Target, L-dopachrome isomerase from Gammaproteobacteria: MPYLKIQTNLPHDDNTRQNFLKKASAAVASELGKPESYVMVAFDPVIPMMFAGKDAPCAFMELKSIGLPESKTTALSKSLCNLIESELGIPSARSYIEFSDAPRAMWGWDRKTF

Starting antibody Fv, with heavy (HC) and light (LC) variable domains: VH: QVQLVQSGAEVKKPGSSVKVSCKASGGSGIDNIISWVRQAPGQGLEWMGWIVIVFRDANYAQKFQGRVIITADESSNTAYMELNSLKSEDTAVYYCAKGGDDLDDDDDSFYYLILNIWGQGTMVTVSS VL: DIVLTQTPLSLPVSLGDQASISCRSSQSLVELGGNNQVHWYLQKPGQSPKLLIYKASNRASGVPDRFSGSGSGTDFTLKISRVEAEDLGVYFCSQPDKKQRLTFGAGTKLELK

Predicted starting complex, target first:
Amino acid sequence: MPYLKIQTNLPHDDNTRQNFLKKASAAVASELGKPESYVMVAFDPVIPMMFAGKDAPCAFMELKSIGLPESKTTALSKSLCNLIESELGIPSARSYIEFSDAPRAMWGWDRKTF
Amino acid sequence: QVQLVQSGAEVKKPGSSVKVSCKASGGSGIDNIISWVRQAPGQGLEWMGWIVIVFRDANYAQKFQGRVIITADESSNTAYMELNSLKSEDTAVYYCAKGGDDLDDDDDSFYYLILNIWGQGTMVTVSS
Amino acid sequence: DIVLTQTPLSLPVSLGDQASISCRSSQSLVELGGNNQVHWYLQKPGQSPKLLIYKASNRASGVPDRFSGSGSGTDFTLKISRVEAEDLGVYFCSQPDKKQRLTFGAGTKLELK
């Protein structure tokens, strides 16, 4: 059950954000080998950010999922960084990603846990 | 402990449709993903598609796109496979199958395509 | 679409023989950080298929240790160290693709000489 959230200091119009969310949802499903109906993606409102003491375009991403093994994180980092650079114009060298693996019992949905 | 129970055998005429049911019991319904697999007499296995029951989200094999409709009823935890415009070469045993929770691995990618629970099969005969 | 090529298509044996069955994939999933998504099934006459080996080398619950799986990339092997009568039937390999679809091999019939 993947969740991807993106924070950035670079503003984008609605169409750019929606197109990115559609592509990110499909990419997360494919990369994790999960049905896309399980995938949630979110784009935070633009916020002030500083990276390496500079306010140039940067991003912080969080990818959380049940069953996210460490062996997949290098490939996921490459795919997600390629996507934010090509679609959002945010340099991959100014982008961090935190990966989180969750046990099924720590993931709630519809008044239940997995 | 999950069981998949399918509807009974059917005899159909060319050009008609068939709808096979598959009821899942004994497990959690929240993550039931049901695959449909068919086997013509003396032939191999063909994957037809899967459905996420609770979201009614289906994925189809390219060969069956446009002819097969996979649906679900969450309240009864039942998946359905409907095959339209039947031909004699659609004569086969139709199985439903799913992945289970008892596979020991932290990496669950494609786990729903590791088919360790199978229905009993439904024979569909298409003859004039 | 992924093509899975099984060899041989028919494998005549005597009881007690070692048997070896090959599955070759037309494409690897290595770009997704893993290449072990090949699974093996046995279908005995008149029965539903039964999972034997998942992710190339893991035995499913209740599968005897005379069954073993190995392989990497595109080449995968199922071995039976000493064939018993209950092992006769058709063996299928399977692999998913990047679009979350499944492919089966054509099958290998394990039968008595």

All structures and binding outcomes here are predictions from a modelled interface, not measurements. Numbering is sequential along each chain.

The site centres on the target loop Gly33 to Pro35 and the helical residues Ser37 and Tyr38. CDR-H2 covers target Pro35, Ser37, Tyr38 and nearby Trp109, while CDR-H1 reaches Arg104, Trp109, Lys112 and Phe114. CDR-H3 runs along the central loop and out to target Pro69, and CDR-L3 hydrogen bonds to target Ser30 and the Lys34 backbone.

## Design 1: HC 55 and 110

All told, the variant with HC phenylalanine 55 to serine and HC phenylalanine 110 to tyrosine is predicted to bind more strongly than the start. In CDR-H2, Ser55 trades the ring's contacts with target Ser37, Tyr38 and Trp109 for a hydrogen bond to Ser37, a natural partner for a small hydroxyl. In CDR-H3, Tyr110 keeps the packing and backbone hydrogen bond with target Gly33. HC Asp31 also gains a hydrogen bond to target Tyr38. Neither mutation can be credited alone, and both enter the working design.

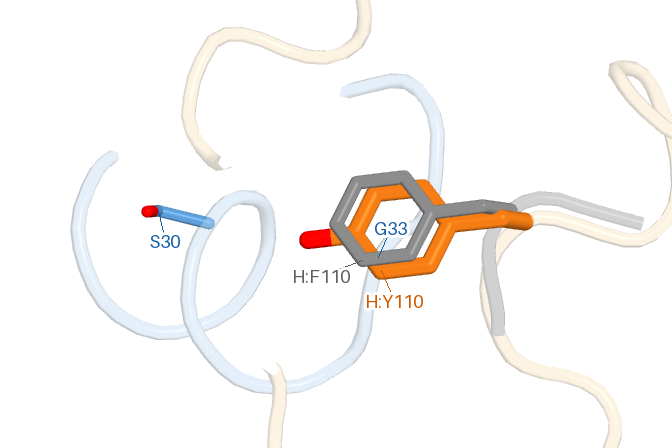
HC phenylalanine 110 to tyrosine, with the old side chain gray, the new one orange, and target Ser30 and Gly33 blue. These views use one predicted model apiece and draw its polar contacts as dashes; the discussion ignores those that don't recur across predictions.

## Design 2: HC 54

If you mutate HC valine 54 to tryptophan, predicted binding goes up. Valine reaches only target Trp109. The indole keeps that contact, spreads over target Ser37 and Tyr38, and hydrogen bonds to Tyr38, which loses its bond to HC Asp31. A broad ring with a polar NH seems well suited to this aromatic patch. The mutation carries forward.

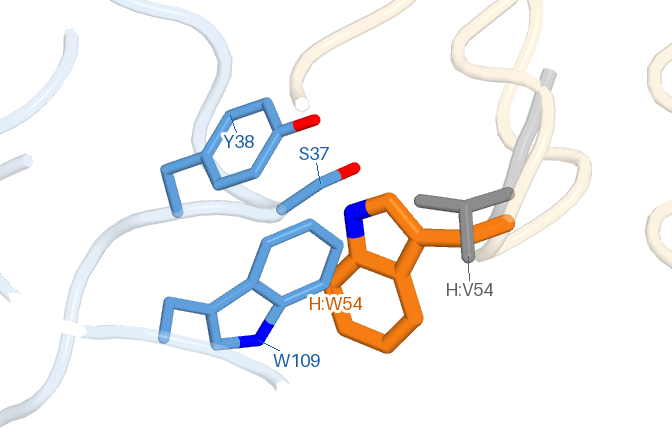
HC valine 54 to tryptophan, with target Ser37, Tyr38 and Trp109.

## Design 3: HC 107 and 112

With the working design as the baseline, HC aspartate 107 to tyrosine plus HC tyrosine 112 to phenylalanine raises computed affinity. Asp107 touches target Pro69 and pairs with Lys72; Tyr107 instead lies against target Met1, Ile66, Arg104 and Phe114, with a backbone hydrogen bond to Lys34. Phe112 retains contact with target Lys34 and Pro35. Elsewhere in CDR-H3, Asp101 gains a salt bridge to target Arg104 and Asp108 loses one to target Lys34. The source of the gain is unresolved, and both mutations carry forward.

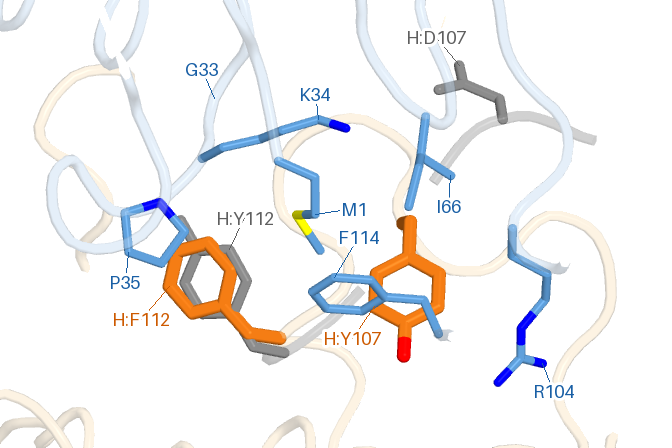
HC aspartate 107 to tyrosine and tyrosine 112 to phenylalanine, the old binder overlaid on the new pose, with target Met1, Lys34, Pro35, Ile66, Arg104 and Phe114.

## Design 4: HC 54 and 58

The binder bearing HC tryptophan 54 to proline and HC alanine 58 to threonine is expected to stick less well than the working design. Proline still meets target Trp109 but gives up Ser37 and Tyr38, hydrogen bond included. HC 58 makes no lasting target contact as either residue, so the missing indole is the likelier cause. Neither mutation is kept.

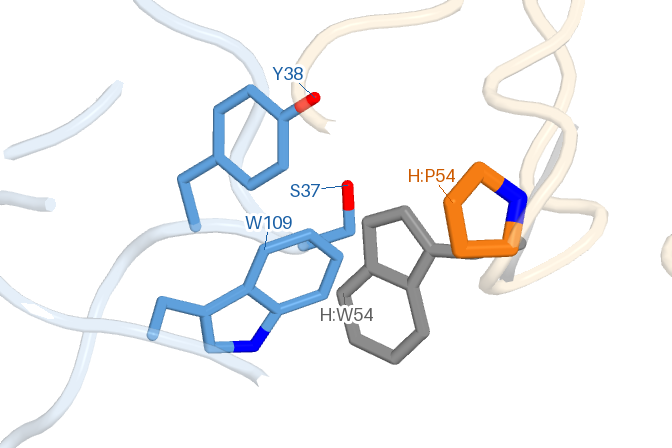
HC tryptophan 54 to proline, with target Ser37, Tyr38 and Trp109.

## Design 5: HC 101 and 107

HC aspartate 101 to arginine with HC tyrosine 107 to arginine, compared with the working design, is predicted to reduce affinity. HC Arg101 touches target Phe114 but forfeits the salt bridge to Arg104. HC Arg107 exchanges the tyrosine's contacts for a salt bridge to the target's own Asp101. Added positive charge near target Arg104 may be unfavorable. Both are dropped.

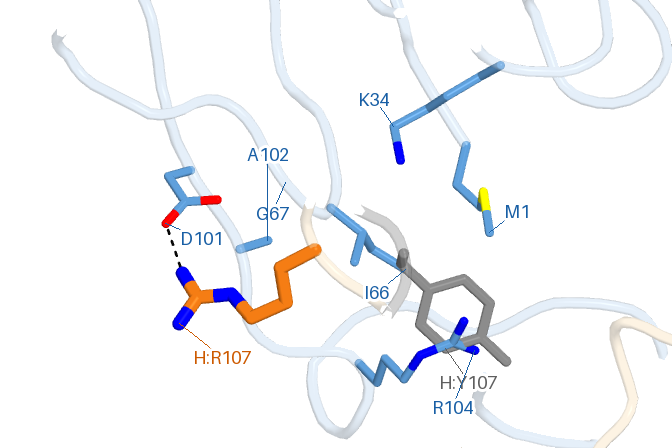
HC tyrosine 107 to arginine, with target Met1, Lys34, Ile66, Asp101 and Arg104.

## Design 6: HC 54 and 109

The model suggests that HC tryptophan 54 to valine with HC serine 109 to glycine leaves affinity far lower than before. Val54 retains only target Trp109. Gly109 loses the serine's hydrogen bond to the target Leu32 backbone and merely grazes Leu32 and Lys72. Undoing design 2 probably explains part of the drop, and glycine may also loosen CDR-H3. The working design stands.

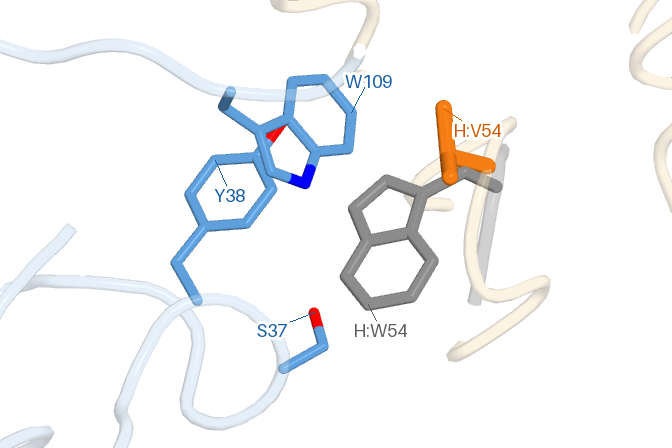
HC tryptophan 54 to valine, with target Ser37, Tyr38 and Trp109.

## Design 7: HC 106

All told, the HC aspartate 106 to glutamate variant is predicted to bind about as strongly as the working design. Aspartate only brushes target Arg104, and glutamate only brushes Ile66 and Gly67. Lengthening a peripheral CDR-H3 side chain without changing its charge apparently matters little. Aspartate stays.

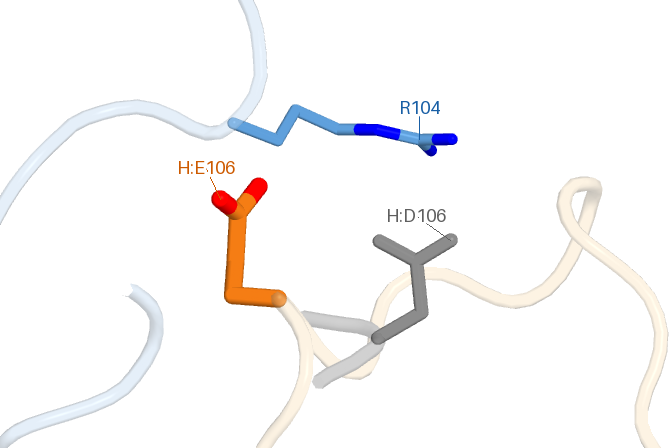
HC aspartate 106 to glutamate, with target Arg104.

## Design 8: LC 100

If you mutate LC glutamine 100 to tyrosine, modelled binding goes down. This CDR-L3 glutamine hydrogen bonds to the backbone of target Ala29 and Lys34. Tyrosine keeps those bonds, adds one to the Ser30 backbone and rests against Gly33 and Lys34. The contacts look richer and do not explain the loss. Glutamine stays.

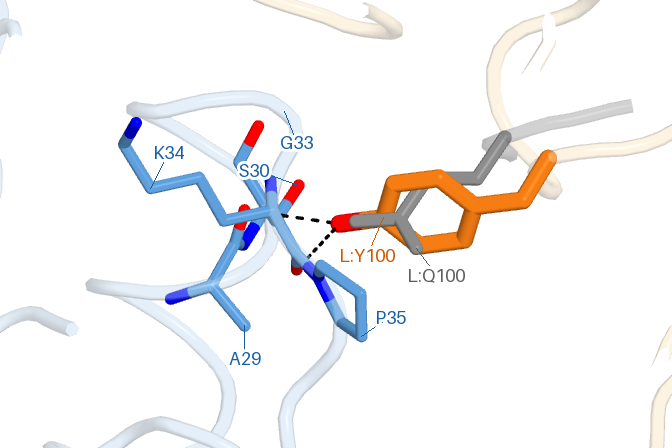
LC glutamine 100 to tyrosine, with target Ala29, Ser30, Gly33, Lys34 and Pro35.

## Design 9: HC 31 and 108

Against the working design, HC aspartate 31 to tyrosine plus HC aspartate 108 to isoleucine lowers predicted affinity sharply. Both aspartates make only glancing contact. Tyr31 settles against target Phe114, and Ile108 skims target Gly33. Meanwhile HC Ile30 loses target Trp109, Lys112 and Thr113, so the bulky tyrosine may be displacing its CDR-H1 neighbor, though neither mutation is isolated. Both are discarded.

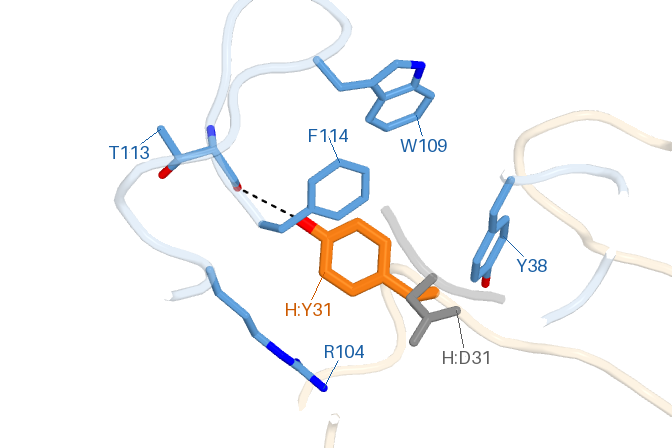
HC aspartate 31 to tyrosine, with target Tyr38, Arg104, Trp109, Thr113 and Phe114.

## Design 10: HC 52 and 54

The binder bearing HC valine 52 to alanine and HC tryptophan 54 to proline is predicted to stick far worse than the working design. Val52 spans target Pro35, Ser37 and Tyr38, whereas alanine scarcely reaches Ser37. Pro54 holds only target Trp109, and HC Asp101 loses its salt bridge to target Arg104. Shrinking both side chains likely uncovers much of the patch around target Tyr38. Neither is kept.

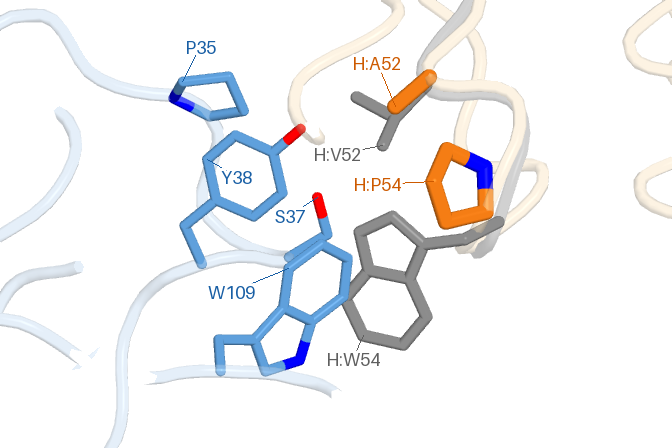
HC valine 52 to alanine and tryptophan 54 to proline, with target Pro35, Ser37, Tyr38 and Trp109.

## Design 11: HC 54

HC tryptophan 54 to proline alone, compared with the working design, is predicted to reduce affinity. The position again loses target Ser37 and Tyr38, and HC Asp57 now touches Ser37 without hydrogen bonding to it. Proline thus suffices for a loss like that of design 4, and the steeper fall in design 10 suggests that HC Val52 contributes too. Tryptophan stays.

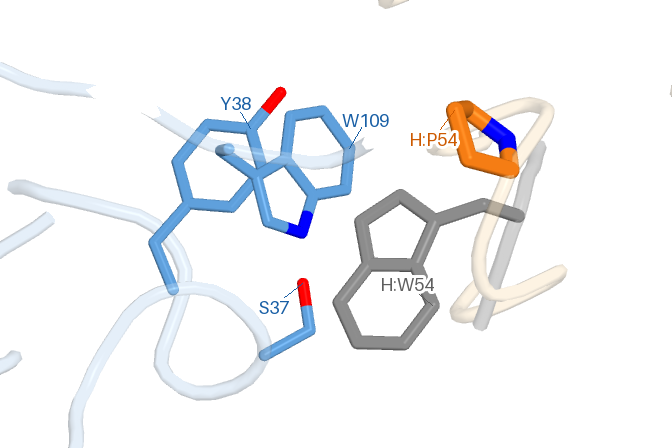
HC tryptophan 54 to proline, beside target Ser37, Tyr38 and Trp109.

## Design 12: HC 54 and 55

The model suggests that HC tryptophan 54 to proline with HC serine 55 to phenylalanine leaves affinity far lower than before. Pro54 keeps only target Trp109, while Phe55 covers Ser37, Tyr38 and Trp109 but lacks the serine's hydrogen bond to Ser37. The HC Asp101 salt bridge also goes. The drop exceeds that of proline alone, so a ring at HC 55 apparently cannot stand in for one at HC 54. Both are dropped.

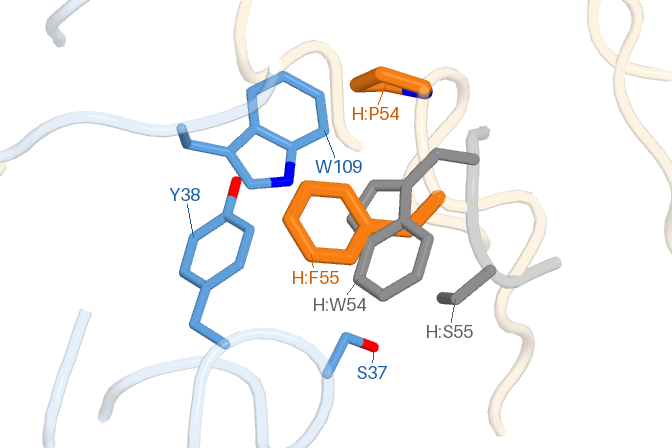
HC tryptophan 54 to proline and serine 55 to phenylalanine, with target Ser37, Tyr38 and Trp109.

## Design 13: HC 110

All told, the HC tyrosine 110 to serine variant is computed to bind more weakly. The backbone hydrogen bond with target Gly33 survives, but the ring's contact is gone, as are the links from HC Asp101 to target Arg104 and HC Ser109 to target Leu32. Glycine leaves backbone exposed for a flat ring to cover, which may also steady CDR-H3. Tyrosine stays.

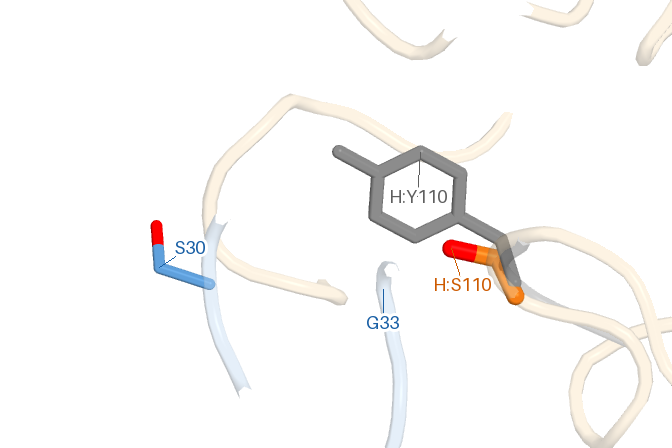
HC tyrosine 110 to serine, with target Ser30 and Gly33.

## Design 14: HC 54 and 108

If you mutate HC tryptophan 54 to isoleucine and HC aspartate 108 to tyrosine, predicted binding goes down steeply. Like valine and proline, Ile54 meets only target Trp109, suggesting that hydrophobicity without reach is insufficient. Tyr108 presses against target Gly67 and Pro69, which aspartate only skims, but this does not compensate and could carry its own cost. Neither is kept.

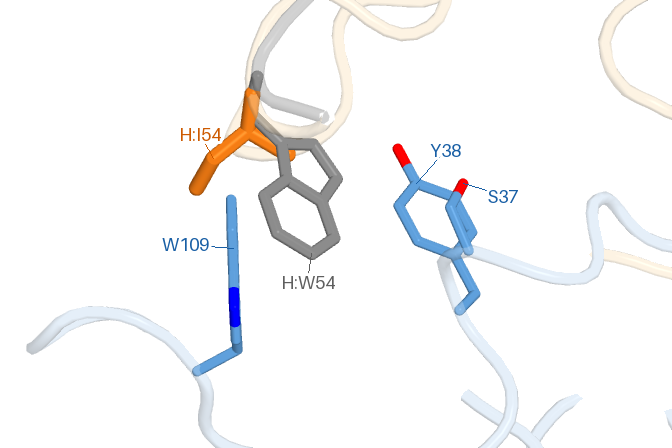
HC tryptophan 54 to isoleucine, with target Ser37, Tyr38 and Trp109.

## Design 15: HC 107 and LC 29

With the working design as the reference, HC tyrosine 107 to aspartate plus LC leucine 29 to isoleucine keeps predicted affinity near baseline. LC 29, in CDR-L1, has no stable target contact either way. Asp107 gives up the tyrosine's contacts and returns to target Pro69 and Lys72. HC Asp108 regains its salt bridge to target Lys34 as HC Asp101 loses its own to Arg104. CDR-H3 seems to have two comparable arrangements, which cautions against crediting design 3 to Tyr107 alone. The working design is unchanged.

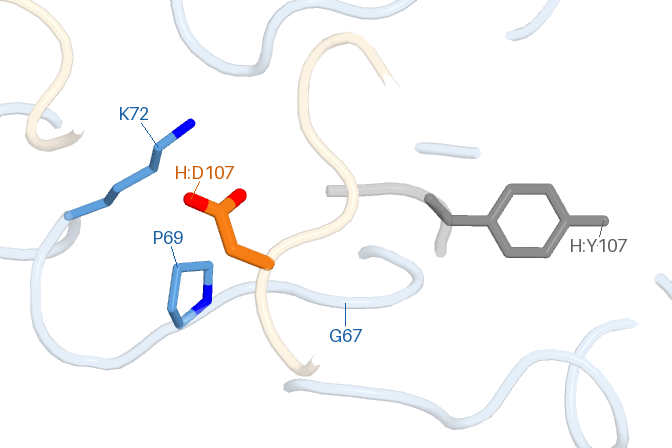
HC tyrosine 107 to aspartate, the old binder overlaid on the new pose, with target Gly67, Pro69 and Lys72.

## Design 16: HC 101 and 112

The binder bearing HC aspartate 101 to glutamine and HC phenylalanine 112 to histidine is expected to stick about as well as the working design. Gln101 replaces the salt bridge to target Arg104 with a backbone hydrogen bond. His112 keeps target Pro35 but releases Lys34, while LC Gln100 closes against target Gly33 and Lys34, perhaps compensating. Neither is adopted.

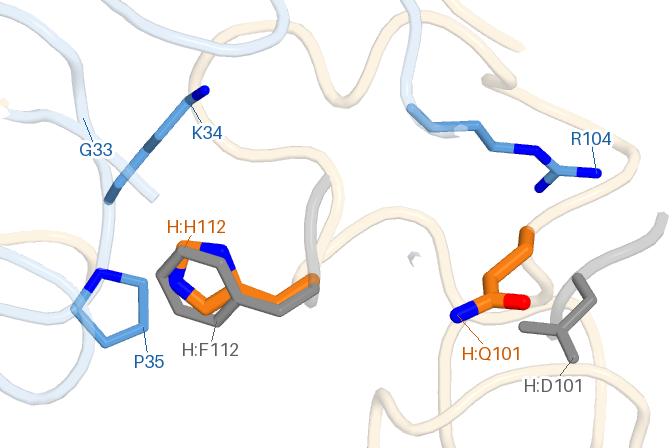
HC aspartate 101 to glutamine and phenylalanine 112 to histidine, with target Gly33, Lys34, Pro35 and Arg104.

## Final design and what the target favors

The best overall is design 3, predicted to bind far better than the start: VH: QVQLVQSGAEVKKPGSSVKVSCKASGGSGIDNIISWVRQAPGQGLEWMGWIVIWSRDANYAQKFQGRVIITADESSNTAYMELNSLKSEDTAVYYCAKGGDDLDDDYDSYYFLILNIWGQGTMVTVSS VL: DIVLTQTPLSLPVSLGDQASISCRSSQSLVELGGNNQVHWYLQKPGQSPKLLIYKASNRASGVPDRFSGSGSGTDFTLKISRVEAEDLGVYFCSQPDKKQRLTFGAGTKLELK

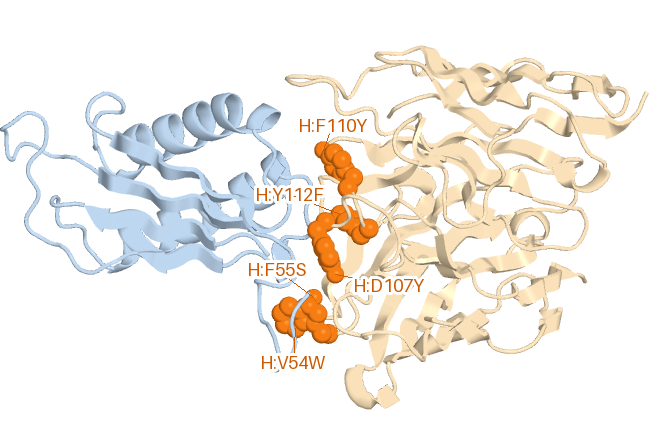
The whole final complex, with the target pale blue, the binder pale orange and side chains that differ from the start as orange spheres.

The retained mutations give HC Trp54, Ser55, Tyr107, Tyr110 and Phe112. The predictions most clearly favor tryptophan at HC 54, spanning target Ser37, Tyr38 and Trp109, and an aromatic ring at HC 110 over target Gly33. Paired mutations also support a branched hydrophobic residue at HC 52 and a small hydrogen-bonding one at HC 55. More tentatively, they favor preserving HC Ile30 against the target's C-terminal loop and HC Ser109 at the target Leu32 backbone.

There appears to be latitude for tyrosine or aspartate at HC 107, aspartate or glutamine at HC 101, phenylalanine or histidine at HC 112, and either acid at HC 106. The predictions disfavor smaller aliphatic residues at HC 54, serine at HC 110, tyrosine in place of LC Gln100, arginines together at HC 101 and 107, and bulky replacements for HC Asp31 and Asp108 together.